# A nanobody against bacterial holo-[acyl-carrier-protein] synthase

Target, holo-[acyl-carrier-protein] synthase: MIVGLGIDLAEVPRIRASMERYGERFLARIYTEAERRYCATKRYPEQNLAARFAAKEAAAKALGTGISRGVGWQDLEVQRTPGRPPQMVLHGRARVLADALGVARISLSVTHTDAYATAVVIFEGMAP

Starting nanobody: EVQLVESGGGLVQAGGSLRLSCVASGIEIKDYTMAWYRQPPGNERDWVATIWKKWTFYADSVKGRFTVSRDNAKNTLYLQMNSLEPEDTATYYCWDVGNSIWGQGTLVTVSS

Modelled complex:
Amino acid sequence: MIVGLGIDLAEVPRIRASMERYGERFLARIYTEAERRYCATKRYPEQNLAARFAAKEAAAKALGTGISRGVGWQDLEVQRTPGRPPQMVLHGRARVLADALGVARISLSVTHTDAYATAVVIFEGMAP
Amino acid sequence: EVQLVESGGGLVQAGGSLRLSCVASGIEIKDYTMAWYRQPPGNERDWVATIWKKWTFYADSVKGRFTVSRDNAKNTLYLQMNSLEPEDTATYYCWDVGNSIWGQGTLVTVSS
Repeated sequence: MIVGLGIDLAEVPRIRASMERYGERFLARIYTEAERRYCATKRYPEQNLAARFAAKEAAAKALGTGISRGVGWQDLEVQRTPGRPPQMVLHGRARVLADALGVARISLSVTHTDAYATAVVIFEGMAP
Repeated sequence: EVQLVESGGGLVQAGGSLRLSCVASGIEIKDYTMAWYRQPPGNERDWVATIWKKWTFYADSVKGRFTVSRDNAKNTLYLQMNSLEPEDTATYYCWDVGNSIWGQGTLVTVSS
């Protein structure tokens, strides 16, 4: 049973603008070290950063909180296992809230272009 | 045809410094994400540093000691390595992420 669903669209130029304005402080506030390492090794770091930004927003929408009420950006981590699609992993308050909702499985899909990145997050529980 | 040529490697005592260079031809490095990797003896290549536009990224093991930079007029990527440790011993490679092109590497040996 679906217990949460979120979608987000991020504009790559807005991610670039935040990096220009705030630099490393923006990256360190939003992204985990593992996420920064992954994106830094890709042909288009901005597009990959925007995809992770969209994924975090989508996960926060699926929780019903947004990035608020103790749910931080780094609690909503996108992880990659070689040869597998990206996964949404919840930490801290986000994990607590997901457990309270009965979330048993999290699905994530992302895509990006030079201008946009979008992500969908689906939370599934056990049958009622 | 894209080519990357690394230089500046050598033998250095622990605590010393080296500056590596990577001269590019066939591309304008200002337009690409450029990276340094290293391959310790008997191990896989490992990411060291990336420069993307004006931003730099570093592996935790080298942060604070290494600085990546580039000179667009010379089409050259640099890696300034300070406070070298024996664990930094490796062949260092320049990497053009956009074209998936490696240089031939330059050997750095750090002795105690």

The site was mostly helical. Charged target residues, including R16, E20, E24, E33, R36, R37 and E46, lay among the nonpolar M19, L27, A40, P45 and L49, beside a loop bearing K42 and R43. The nanobody approached with its three CDR loops and part of its framework.

Every statement about binding rests on computed structures and outcomes, with nothing measured. Residues are numbered sequentially along each chain, rather than by an antibody convention. Replacements always refer to the binder, and each candidate was built on and compared with the running best, initially the starting nanobody.

## K54->D

The binder's K54, in CDR2, rested against the target's E20. With K54->D, the candidate was inferior by the score. It had no reliable pose, perhaps because a carboxylate now faced another carboxylate where lysine had offered the opposite charge.

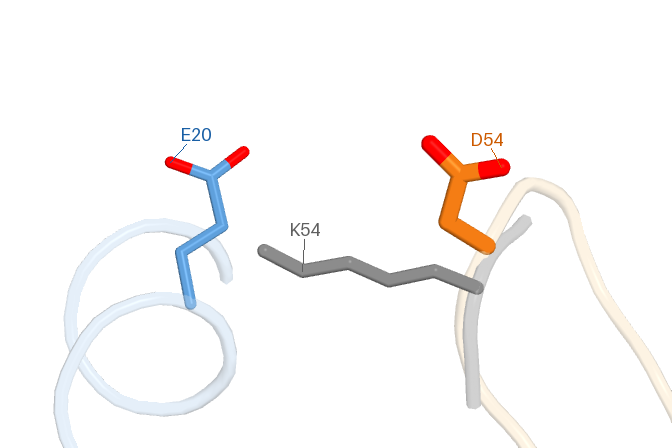
K54->D is shown near the target's E20, with the old side chain gray, the new one orange and target residues blue. In every panel, a dashed line is a polar contact in that particular model; the description keeps to bonds found in a majority of the models.

## N99->Q

N99->Q lengthened a CDR3 amide that had no consistent contact with the target. The score was essentially unchanged. Glutamine found no steady partner either, although the binder's K63 picked up contact with the target's E24. The replacement was not kept.

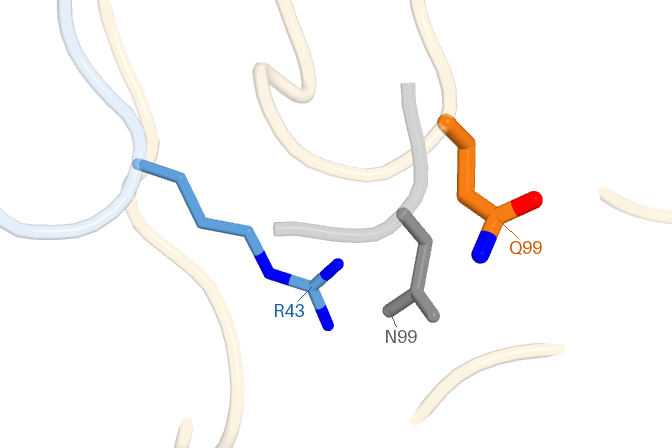
N99->Q is shown with the target's R43.

## F57->S

In CDR2, F57 lay against the target's L27 and A40. F57->S brought a predicted loss. The complex could not be modelled with confidence, and a small, polar serine probably left this nonpolar patch uncovered.

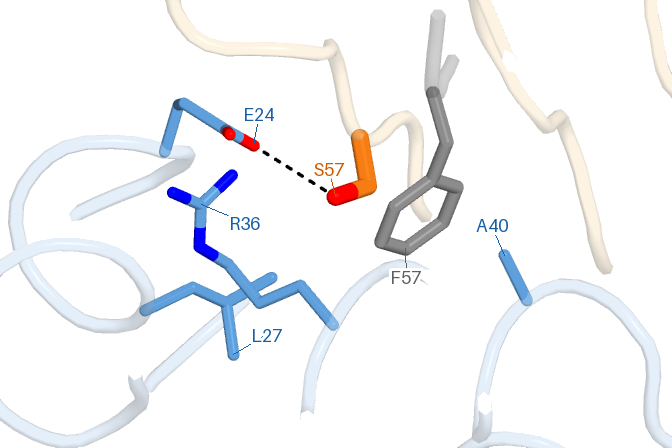
F57->S is shown with the target's E24, L27, R36 and A40.

## G98->N

G98->N added a side chain to a CDR3 residue whose backbone hydrogen-bonded to the target's R43. Neither gain nor loss was predicted. Asparagine only grazed R43, which suggested that this hydrogen bond was not indispensable. Glycine stayed.

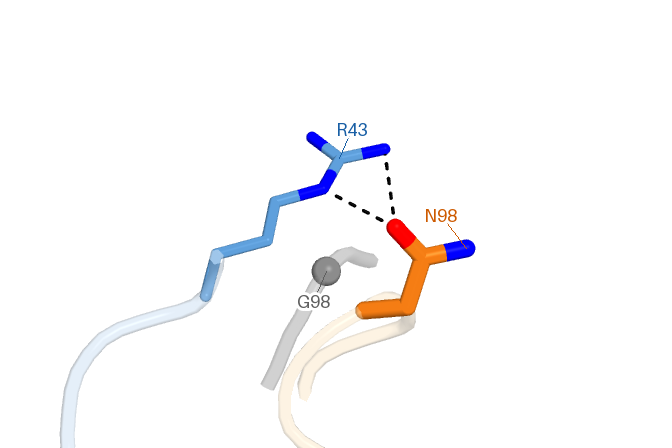
G98->N is shown with the target's R43.

## V97->M/G98->E

V97->M/G98->E altered adjacent CDR3 residues: valine touched the target's K42 and R43, and glycine bonded to R43 through its backbone. By the score, the pair was inferior. No dependable pose emerged. The longer side chains may have crowded the target loop despite glutamate's complementary charge, but their effects could not be separated.

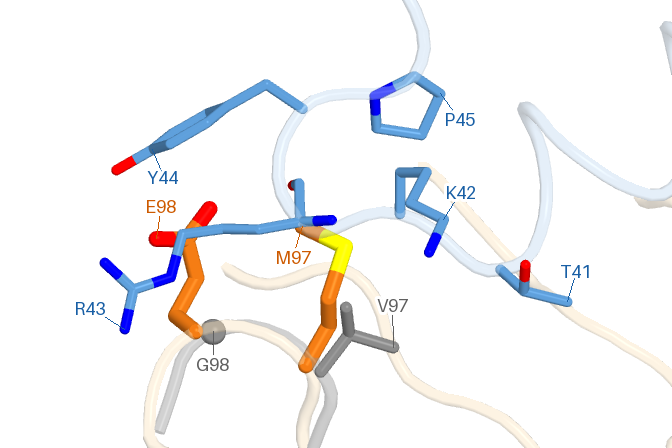
V97->M/G98->E is laid onto the earlier design's pose, with the target's T41, K42, R43, Y44 and P45.

## T50->F/F57->H

The binder's T50, in CDR2, sat against the target's A40 and hydrogen-bonded to its backbone, while F57 covered L27 and A40. A predicted loss followed T50->F/F57->H, and the binder's placement became uncertain. Phenylalanine traded a hydroxyl for bulk, and histidine made the other ring more polar. Either could have disturbed the fit around A40.

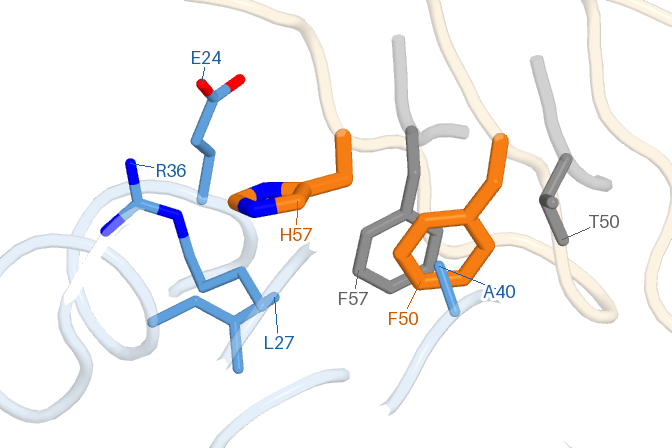
T50->F/F57->H is shown with the target's E24, L27, R36 and A40.

## D31->Y/K53->G

D31->Y/K53->G replaced a CDR1 aspartate with no steady target contact and a CDR2 lysine close to the target's like-charged R16. This candidate proved inferior by the score and lacked a trustworthy pose. Any relief of charge repulsion was apparently insufficient, though the pair alone could not show which replacement was responsible.

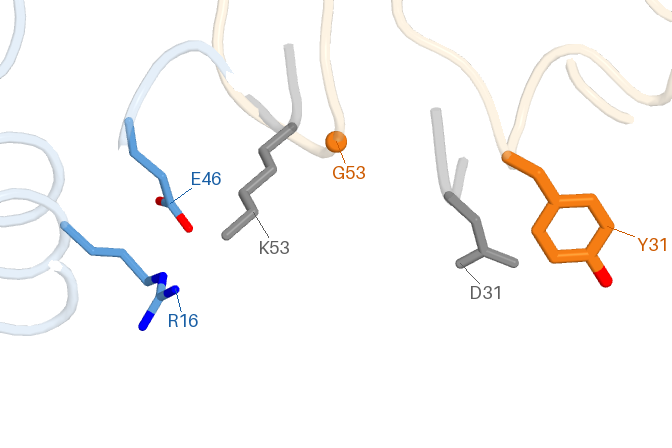
D31->Y/K53->G is shown with the target's R16 and E46.

## T33->W/N99->Y

The binder's T33, in CDR1, hydrogen-bonded to the backbone of the target's R43, whereas N99 had no regular partner. T33->W/N99->Y resulted in a predicted loss. No convincing pose was found. Tryptophan may have been too large so near the target backbone, although tyrosine could also have contributed.

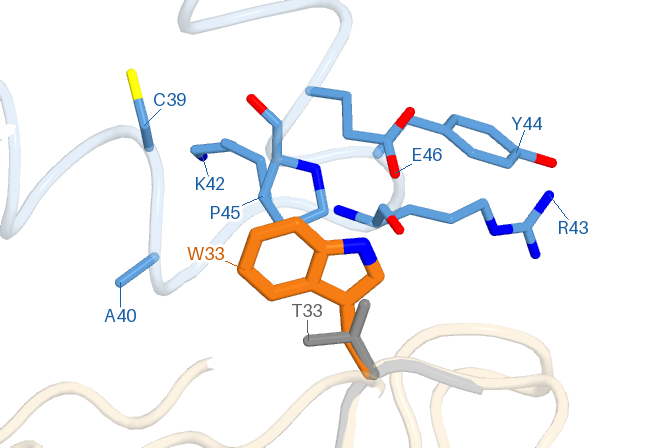
T33->W is laid onto the earlier design's pose, with the target's C39, A40, K42, R43, Y44, P45 and E46.

## K53->G

K53->G, now alone, removed the binder's positive charge near the target's R16. It was inferior by the score, again without a reliable pose, so this replacement sufficed for a loss. The lysine's one noted contact, a repulsive one, did not explain that. Glycine may have loosened CDR2 or given up an attraction to the nearby target E46.

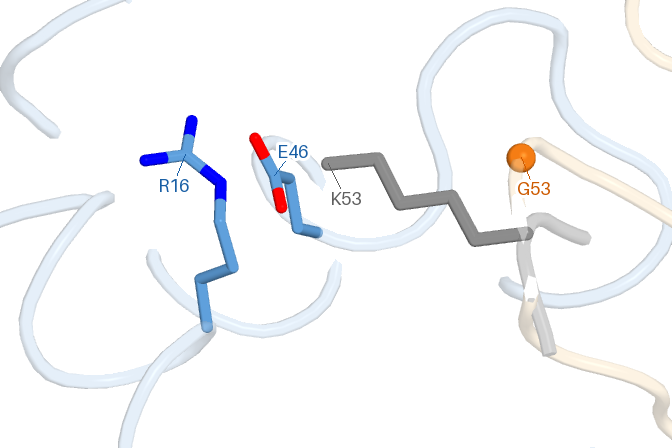
K53->G is shown with the target's R16 and E46.

## F57->M

F57->M put a flexible thioether in place of the ring that met the target's L27 and A40. The predicted gain was large, and this candidate became the running best.

Methionine kept both contacts and also reached the target's R36, C39 and L49. It probably followed the contours of this patch better than a rigid ring could. Elsewhere, the binder's W52 exchanged packing against the target's E46 for a hydrogen bond, and W47 gained the target's R36 while leaving T41. The binder's T50 lost its hydrogen bond to A40.

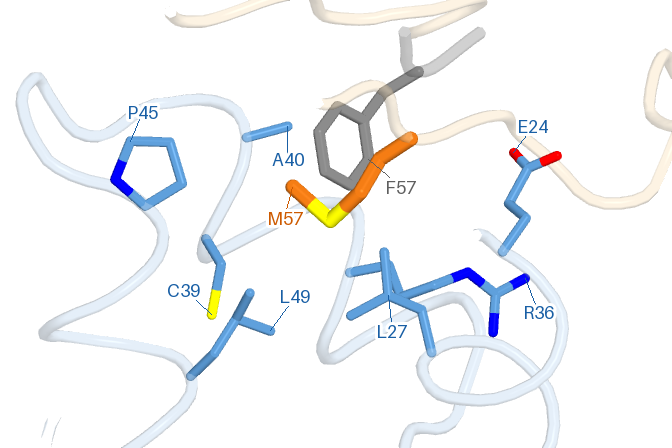
F57->M is shown with the target's E24, L27, R36, C39, A40, P45 and L49.

## T50->S

T50->S removed a methyl group from a residue still in contact with the target's A40. The score placed it as inferior to the running best.

Serine restored the hydrogen bond to the A40 backbone, but the pose shifted. Although the binder's W55 gained contacts with the target's E24 and L27, framework D46 lost its salt bridge to the target's R37, and W47 left R36 and A40. Threonine's methyl may have helped to seat the binder, a role that an extra hydrogen bond did not replace.

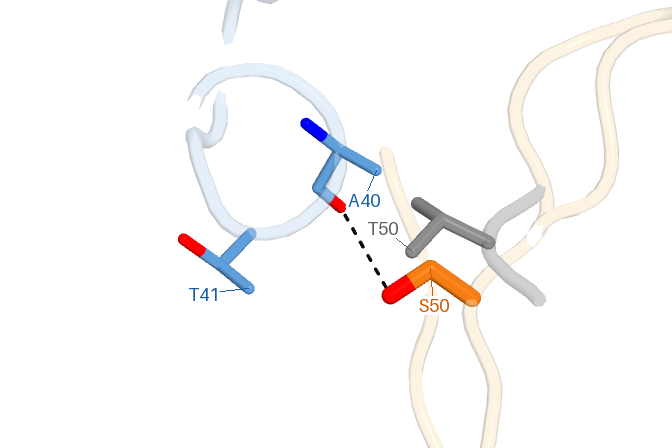
T50->S is shown with the target's A40 and T41.

## Y32->V/Y58->W

The binder's Y32, in CDR1, only brushed the target's R43, and Y58, in CDR2, leaned on E24. Y32->V/Y58->W was superior by the score, and both replacements were carried forward.

Valine made no steady target contact, while tryptophan remained against E24. The binder's T50 recovered its hydrogen bond to A40, and K63 no longer sat near the target's like-charged R36. The benefit may therefore have come from a subtle reseating, but neither replacement could be credited alone.

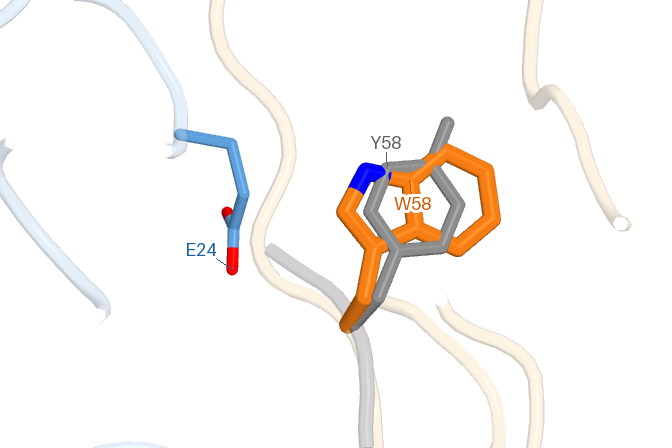
Y58->W is shown with the target's E24.

## M57->W/G98->W

In the running best, M57 contacted the target's R36, C39, A40 and L49, and G98 made its backbone bond to R43. M57->W/G98->W produced a large predicted loss.

W57 touched the target's L27, R36, A40 and P45 but missed C39 and L49, while W98 lay against R43 and Y44. The binder's T33 and T50 both lost their hydrogen bonds to the target backbone. One or both indoles probably held the surfaces apart.

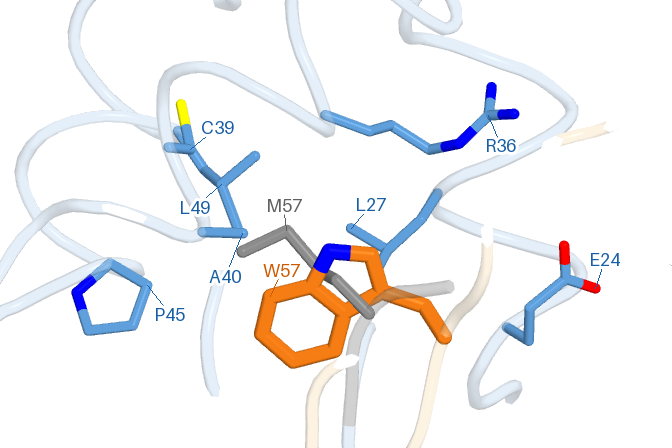
M57->W is shown with the target's E24, L27, R36, C39, A40, P45 and L49.

## T33->K/K53->L

The binder's T33 bonded to the backbone of R43, and K53, still near R16, by now formed a salt bridge with the target's E46. T33->K/K53->L was far inferior by the score, and its pose was unresolved. Leucine could not make that salt bridge, and lysine at 33 brought length and positive charge toward a basic target loop. Both were plausible causes.

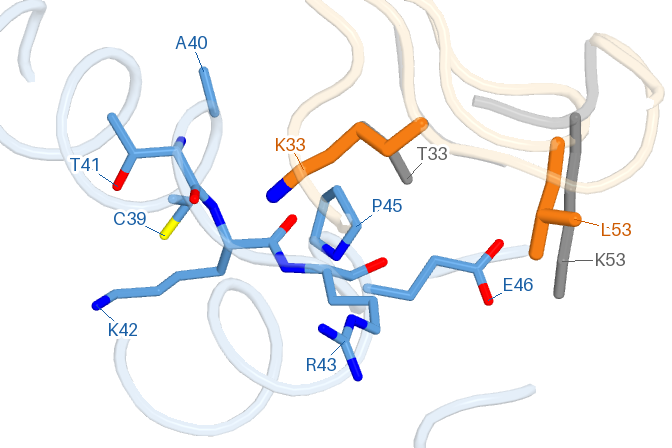
T33->K/K53->L is laid onto the earlier design's pose, with the target's C39, A40, T41, K42, R43, P45 and E46.

## T50->S/K53->L

T50->S/K53->L changed the threonine bonded to the target's A40 and the lysine paired with E46. The outcome was a large predicted loss.

In a shifted pose, serine scarcely reached A40, and leucine settled against the target's R16, M19 and E20. The binder's K30 and D31 engaged R16, but D46 and W47 lost their hold on the target's R37. The new contacts apparently did not repay the old ones. Serine had already been unfavorable alone, so leucine's share was uncertain.

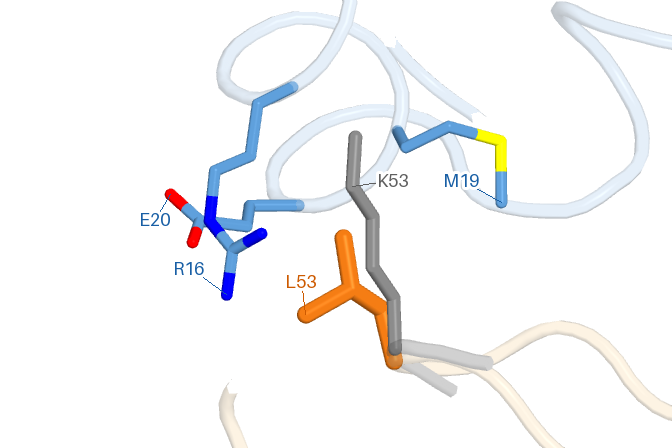
K53->L is shown with the target's R16, M19 and E20, the old binder laid onto the new pose.

## T33->Y/K54->R

T33->Y/K54->R replaced the threonine bonded to the target's R43 backbone and a lysine now salt-bridged to E20. By the score, the candidate was far inferior.

Tyrosine rested on the target's P45, while the binder's W52 lost P45 and L49. Arginine retained the positive charge yet hardly touched E20. The new ring may have displaced W52, though the weakened charge pair could also have mattered.

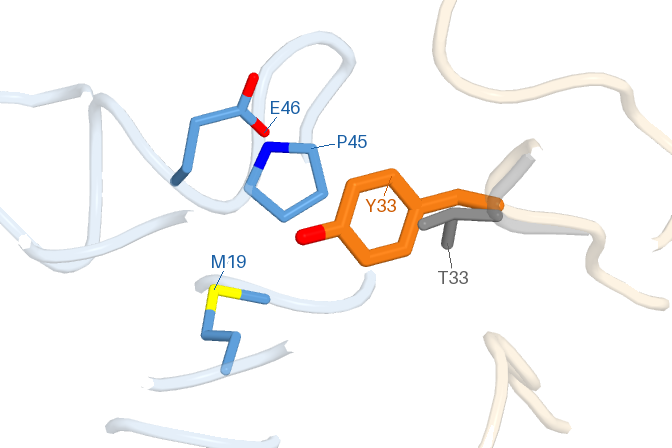
T33->Y is shown with the target's M19, P45 and E46, the old binder laid onto the new pose.

## W55->F

In CDR2, W55 lay across the target's R16, M19 and E20. W55->F gave a predicted gain and became the running best.

Phenylalanine kept the same partners, so a smaller ring seemed sufficient to cover M19 and the aliphatic parts of its charged neighbors. The binder's K63 formed a salt bridge with the target's E24 as W58 left that residue. A small adjustment of the fit may explain the gain.

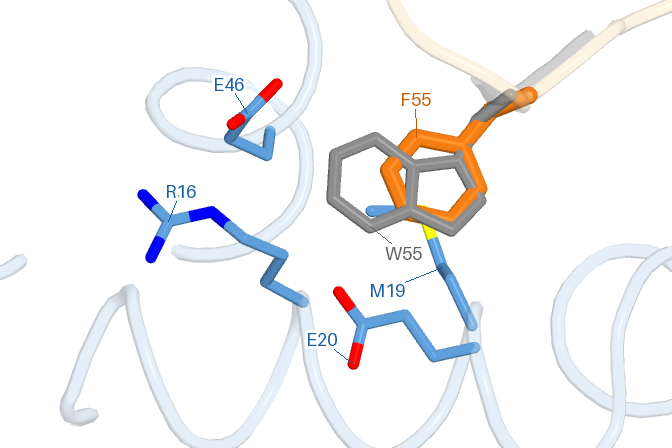
W55->F is shown with the target's R16, M19, E20 and E46.

## The final design

The best design overall carried Y32->V/W55->F/F57->M/Y58->W. It was far superior to the start by the score, with a confidently predicted interface.

Final nanobody: EVQLVESGGGLVQAGGSLRLSCVASGIEIKDVTMAWYRQPPGNERDWVATIWKKFTMWADSVKGRFTVSRDNAKNTLYLQMNSLEPEDTATYYCWDVGNSIWGQGTLVTVSS

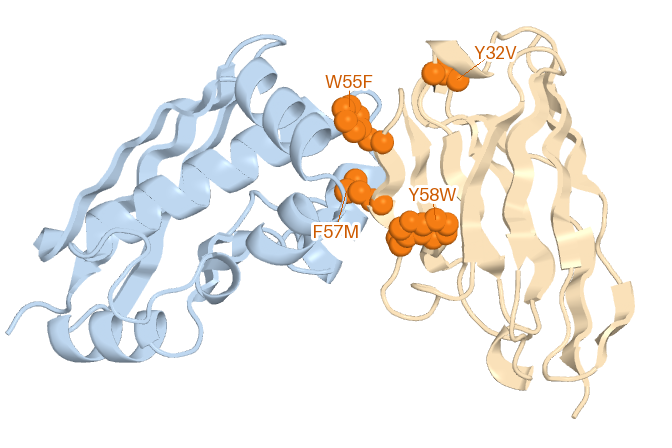
The final complex is shown with the target pale blue, the binder pale orange and the side chains that differ from the start as orange spheres.

## What the predictions favored

Above all, the predictions favored a flexible, nonpolar side chain at binder position 57, with methionine fitting among the target's L27, R36, C39, A40 and L49. Aromatic residues flanked it: phenylalanine at 55 over M19, W52 over P45 and L49, and W47 over R36, R37 and A40. V32 and W58 were favored as a pair.

Polar contacts completed the modelled interface. The binder's T33 and T50 bonded to the target backbone, while its K53, K54, D46 and K63 paired with the target's E46, E20, R37 and E24, respectively. In CDR3, V97 and G98 met the target's T41 to R43, and modest changes at 98 and 99 were neutral.

The predictions disfavored serine at 50 or 57, glycine at 53 and aspartate at 54. Combinations placing larger side chains at 33, 50 or 98, tryptophan or histidine at 57, or leucine at 53 also lost ground, although individual blame was uncertain. This target was predicted to prefer close-fitting side chains that preserved the surrounding hydrogen bonds and salt bridges over added bulk.